Side-chain changes in a nanobody designed against a bleomycin resistance protein

Target, the bleomycin resistance protein from Microbacteriaceae: MTTPWRGSSAAILPVADLQRAVDFYRGIGFEAEIAAVGGYAFVEAGGIRFHLSETVGFDPFVHAAMVYLYVDDVDAVHAAIDLEDAASLIYAELVARRSRGESLARIRPVQDESWGMREFSFADPDNNLIRVGTPLAVS

Starting binder, a nanobody (VHH): QLQLVESGGGLVQAGGSMRLSCAASRNIRDYLNGWHRQAPGKQRELVAKILGSGTNYADSVKGRFTISRDNTKNTVYLQMNSLKVEDTAVYYCAALFIRVREEYWGQGTQVTVSS

The site spans strands carrying target Tyr40, Phe42, Glu44, Arg49, His51, Ser53 and Glu54, together with the loop from Ala35 to Gly39 and the loop residues Thr55 and Val56. Numbering runs sequentially along each chain and follows no antibody scheme. None of these binders has been made or assayed, so structures and outcomes alike are predictions. Each design is built on and compared with the reference, the best design up to that point. The first reference is the starting binder, which cannot be placed reliably on the target.

The first design has valine in place of both Leu96 and Arg101 in the binder's CDR3, and is predicted to impair binding. It shortens a hydrophobic side chain and removes a positive charge, but with neither binder reliably placed, contacts cannot explain the result.

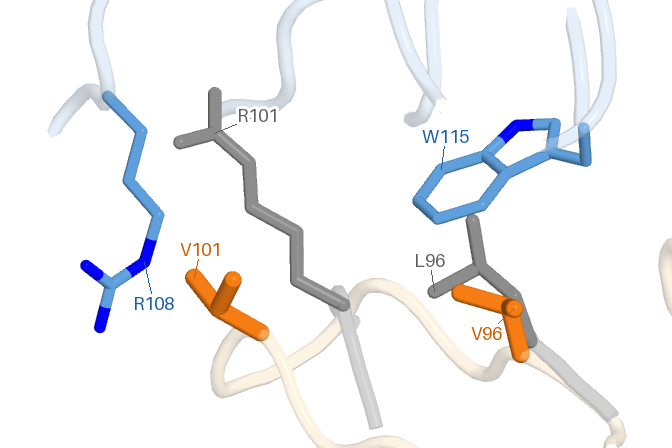
Valine in place of binder Leu96 and Arg101 near target Arg108 and Trp115, with the old binder laid onto the new pose, old side chains gray, new ones orange and target residues blue. The close-ups each come from a single predicted structure, whose polar contacts are dashed; the description keeps to bonds found in a majority of the models.

Lysine in place of Arg101 and aspartate in place of Glu103, both in CDR3, are together predicted to be harmful. Both charges are preserved, so side-chain length or shape may matter, although the binding geometry remains too uncertain to tell.

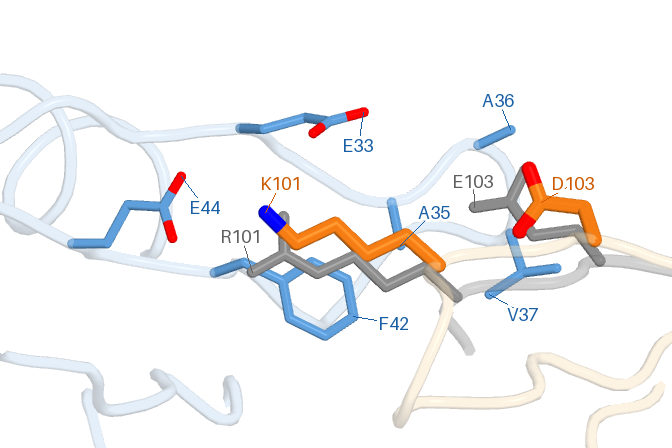
Lysine in place of binder Arg101 and aspartate in place of Glu103, with target Glu33, Val37, Phe42 and Glu44.

A design with leucine in place of both Ala58 in CDR2 and Arg101 in CDR3 is predicted to diminish binding. The added hydrophobic surface brings no well-defined orientation, and the effects of the two changes cannot be separated.

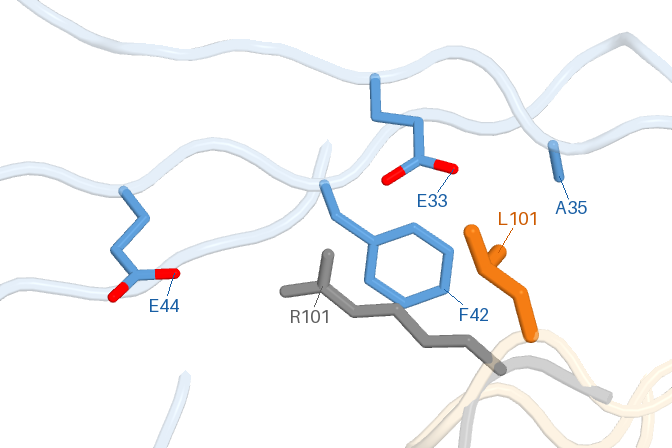
Leucine in place of binder Arg101, with target Glu33, Ala35, Phe42 and Glu44.

Histidine in place of Leu32 in CDR1, aspartate in place of Asn56 in CDR2 and leucine in place of Ile98 in CDR3 are jointly predicted to be deleterious. There are again no dependable contacts to interpret, and the starting binder remains the reference.

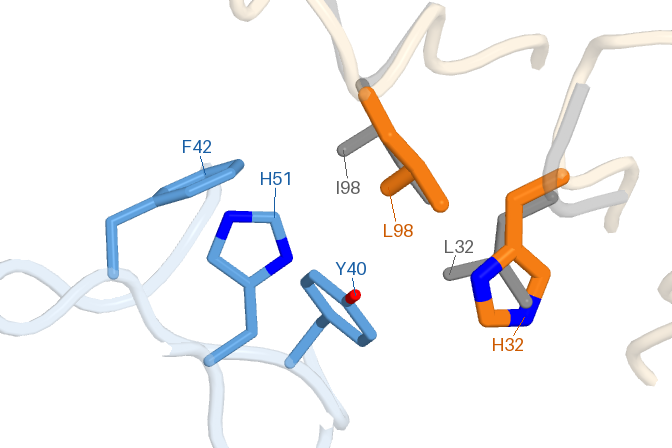
Leucine in place of binder Ile98 and histidine in place of Leu32, with target Tyr40, Phe42 and His51.

Within CDR2, glutamate in place of Gly54, histidine in place of Tyr57 and tryptophan in place of Ala58 are predicted to improve binding. The binder now takes a defined position, with its Trp58 resting against target Glu54. Binder His57 only grazes target Val56, and the new glutamate has no lasting partner. The broad indole ring plausibly supplies surface that alanine lacks, though this design does not isolate it. All three changes carry forward.

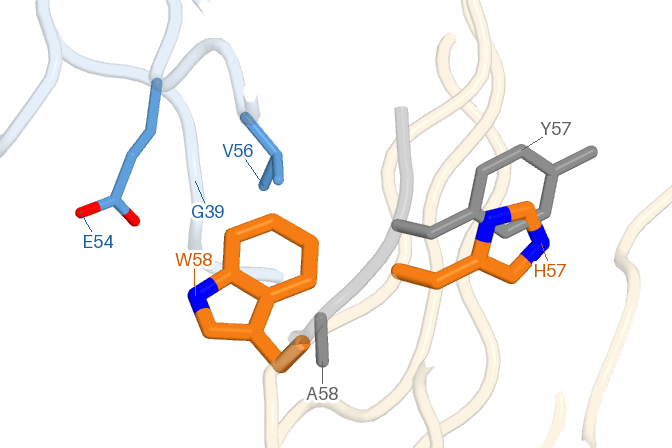
Tryptophan in place of binder Ala58 and histidine in place of Tyr57, with target Gly39, Glu54 and Val56.

The next design has tyrosine in place of Leu32 in CDR1, glycine in place of Leu51 in CDR2 and leucine in place of Arg101 in CDR3, and is predicted to be very harmful. In the reference, binder Leu32 lies against target Tyr40, which Leu51 also brushes. Binder Arg101 forms salt bridges with target Glu33 and Glu44 and leans on Phe42. The altered binder has no reliable placement. Leucine cannot pair with those glutamates, which is one possible cause.

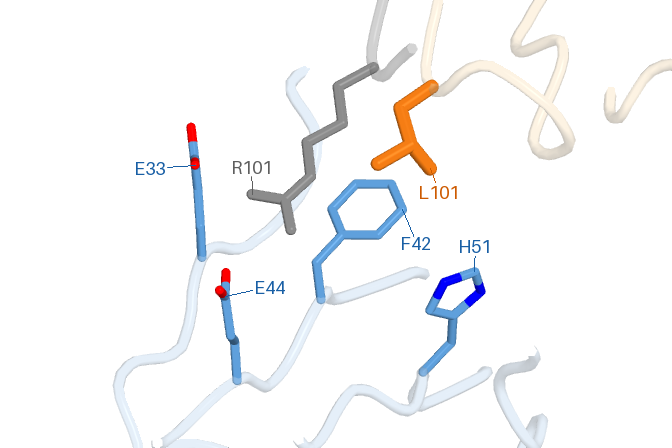
Leucine in place of binder Arg101, with target Glu33, Phe42, Glu44 and His51.

Valine in place of Lys49 in CDR2, with tyrosine in place of Arg101 in CDR3, is predicted to impair binding severely. Binder Lys49 donates hydrogen bonds to target Ser53 and the backbone of Gly39 and Glu54. Valine cannot do this, nor can tyrosine reproduce the arginine's salt bridges. Either loss could explain why the binder's position becomes uncertain.

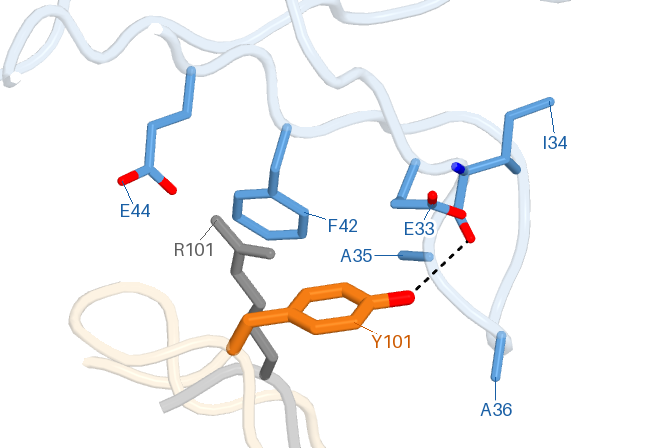
Tyrosine in place of binder Arg101, with target Glu33 to Ala36, Phe42 and Glu44.

Methionine in place of Leu32 in CDR1 and aspartate in place of Phe97 in CDR3 are predicted to be beneficial. Methionine sits against target Tyr40 as leucine does, and neither residue at binder position 97 engages the target consistently. The contacts leave the gain unexplained, and both changes enter the reference.

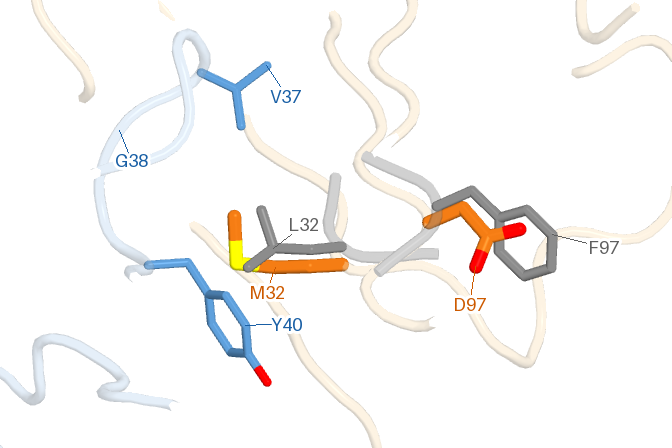
Methionine in place of binder Leu32 and aspartate in place of Phe97, with target Val37, Gly38 and Tyr40.

On its own, glycine in place of Glu103 in CDR3 is predicted to boost binding. The glutamate lies along target Ala35, Ala36 and Val37 and hydrogen-bonds to the Ala36 backbone, whereas glycine only skims Val37. Binder His36 also stops packing against target Val37, and binder Arg101 comes near the like-charged target Arg49. These shifts do not account for a gain. One possibility is that holding a carboxylate against a nonpolar loop costs more than its hydrogen bond returns. The glycine is kept.

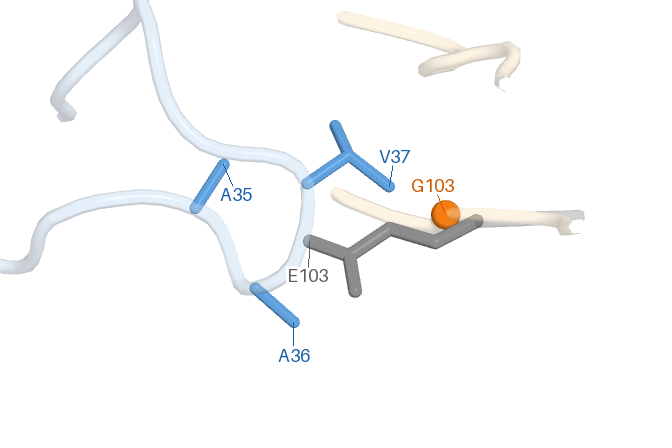
Glycine in place of binder Glu103, with target Ala35, Ala36 and Val37.

Histidine in place of Trp58 in CDR2 is predicted to be strongly deleterious. Tryptophan covers both target Glu54 and Val56 in this reference, while the smaller ring reaches only Val56. Binder Arg101 regains a salt bridge to target Glu33, absent from the current reference, and moves away from target Arg49, without making up the loss. This single change suggests that the breadth of the indole matters.

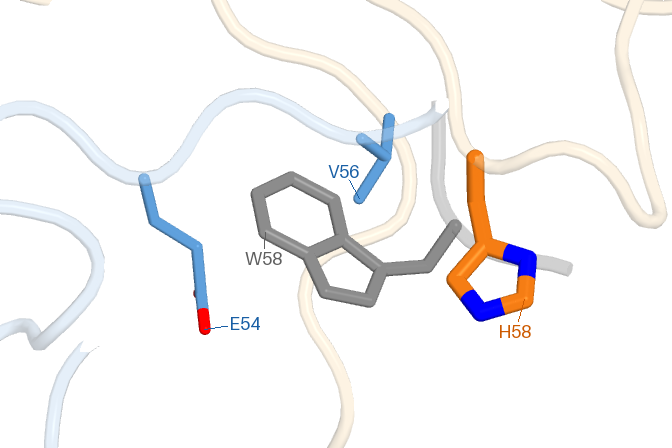
Histidine in place of binder Trp58, with target Glu54 and Val56.

With methionine in place of Leu51 and arginine in place of Asn56, both in CDR2, binding is predicted to diminish sharply. Methionine settles against target Tyr40, where leucine only brushes Tyr40 and Ser53, and binder Ile98 gains contact with target Phe42. However, asparagine nestles against target Val56 and hydrogen-bonds to its backbone, while arginine rests on target Thr55 instead. Losing that hold may outweigh the added packing.

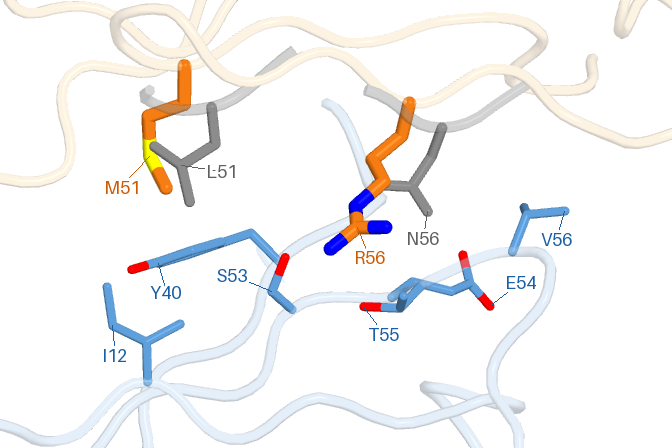
Arginine in place of binder Asn56 and methionine in place of Leu51, with target Tyr40, Ser53, Thr55 and Val56.

Isoleucine in place of binder Asn56, with no other change, is predicted to be highly harmful. Like arginine, it meets target Thr55 and gives up both the packing and the backbone hydrogen bond at Val56. New contacts from binder Ile98 to target Phe42 and from binder Arg101 to target Glu33 do not compensate. Both replacements are consistent with a need for a compact polar group that can pair with the target backbone.

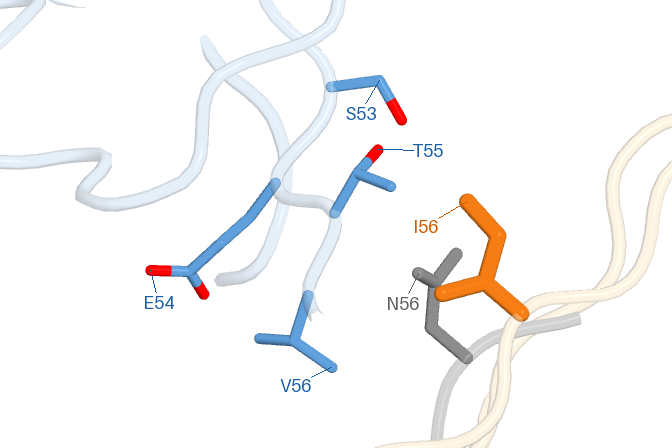
Isoleucine in place of binder Asn56, with target Ser53, Glu54, Thr55 and Val56.

A design combining asparagine in place of Leu51 in CDR2 with lysine in place of Leu96 in CDR3 is predicted to impair binding greatly. Binder Leu51 makes only glancing contact, but Leu96 sits among target Ala35, Val37, Tyr40 and Phe42. After the changes the binder cannot be placed with confidence. A charge on this hydrophobic patch is the likelier cause, though the asparagine may contribute.

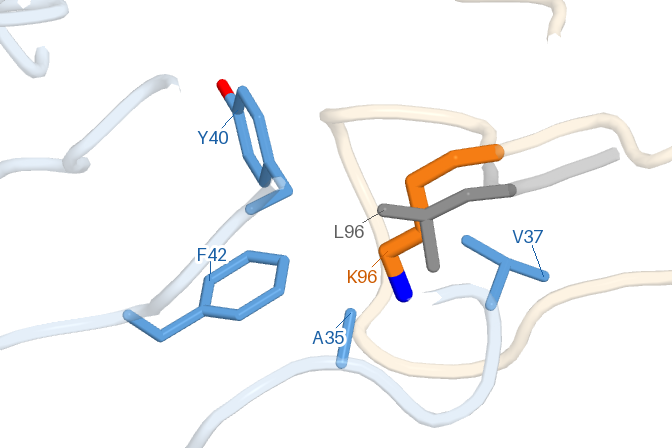
Lysine in place of binder Leu96, with target Ala35, Val37, Tyr40 and Phe42.

Aspartate in place of Tyr31 in CDR1 and arginine in place of Val100 in CDR3 are predicted to be helpful. Neither position holds a stable contact with the target before or after. Nearby, binder Met32 now reaches target Gly39 and binder Ile98 reaches target Phe42, so the effect may be indirect, through the way the loops settle. This design becomes the reference.

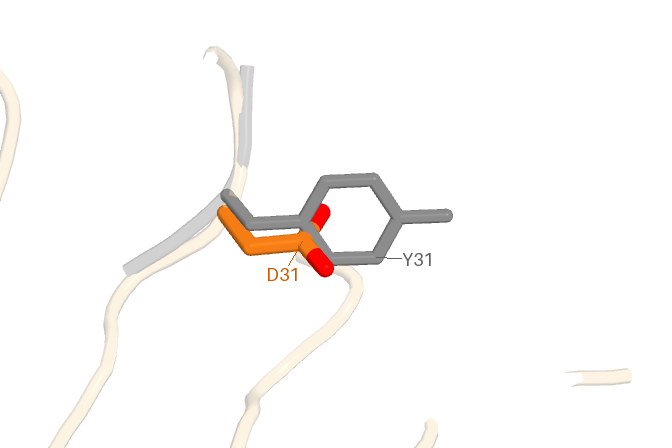
Aspartate in place of binder Tyr31, with no target residue near enough to be drawn.

Tyrosine in place of both Trp58 in CDR2 and Ala94 in CDR3 is predicted to diminish binding. Binder Tyr58 keeps tryptophan's contacts with target Glu54 and Val56 and adds a hydrogen bond to that glutamate, while binder Tyr94 meets target Val37 as alanine does. Binder Lys49 gains packing against target Gly39 and Glu54, and binder Met32 loses its contact with that glycine. The contacts offer no clear reason for the decline, and neither change is kept.

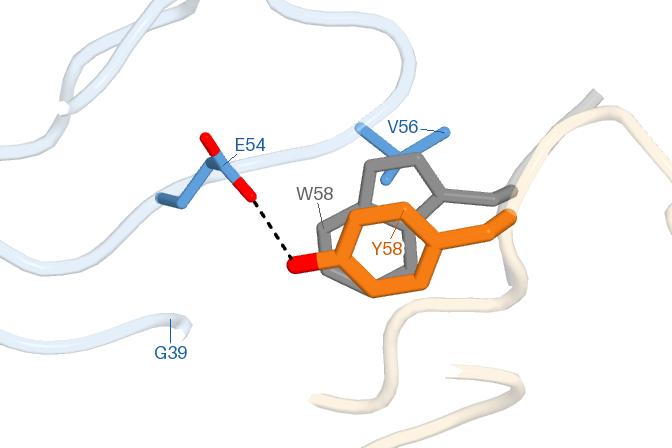
Tyrosine in place of binder Trp58, with target Gly39, Glu54 and Val56.

Aspartate in place of Leu96 in CDR3 is predicted to be severely deleterious. Leucine here touches target Ala35, Tyr40 and Phe42. Aspartate leaves the aromatic rings and lies along target Ala35 to Val37, hydrogen-bonding to the backbone of Ala36 and Val37. Binder Met32, Ile98 and Trp105 also lose contact with target Gly39, Tyr40 and Val37, respectively. The new hydrogen bonds appear to be a poor exchange for hydrophobic packing that also supports neighboring contacts.

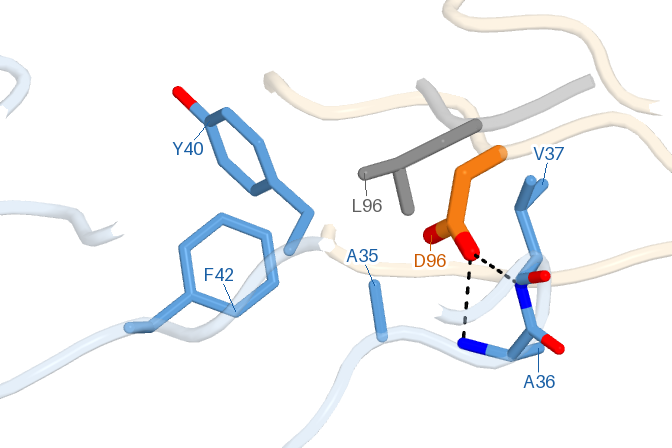
Aspartate in place of binder Leu96, with target Ala35, Ala36, Val37, Tyr40 and Phe42.

The best design overall differs from the start by Asp31, Met32, Glu54, His57, Trp58, Asp97, Arg100 and Gly103. Together these changes are predicted to improve binding greatly, although confidence in the modelled interface is only moderate.

Its sequence: QLQLVESGGGLVQAGGSMRLSCAASRNIRDDMNGWHRQAPGKQRELVAKILGSETNHWDSVKGRFTISRDNTKNTVYLQMNSLKVEDTAVYYCAALDIRRREGYWGQGTQVTVSS

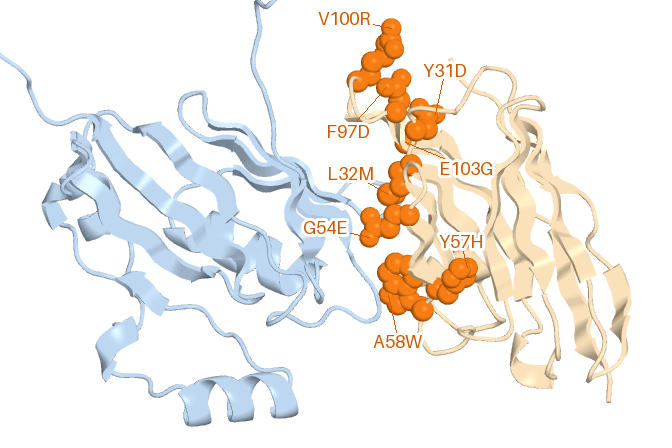
The whole final complex, with the target pale blue, the binder pale orange and side chains that differ from the start as orange spheres.

The predictions favor a binder that covers target Tyr40 and Phe42 with nonpolar side chains. Leucine at binder position 96 has the most direct support, and Met32, Leu51 and Ile98 complete the cover. Target Val37 is met by binder Ala94 and framework Trp105, while framework His36 hydrogen-bonds to its backbone. Over target Glu54 and Val56, the preference is for a broad aromatic ring at binder position 58, with tryptophan the best of those tried.

Around this packing, the predictions favor well-placed polar groups: asparagine at binder position 56 for the backbone of target Val56, lysine at 49 for target Ser53 and nearby backbone, and arginine at 101 for target Glu44 and Phe42. The case for the lysine and arginine is less direct, since they are only replaced alongside other changes. At binder position 103, beside the target's nonpolar loop, glycine is preferred to glutamate.

The changes to avoid, by these predictions, are a charge at binder position 96, a small ring at 58, and side chains that give up the polar contacts at 49, 56 or 101. An added hydrogen bond or packing contact is not in itself a sign of better predicted binding.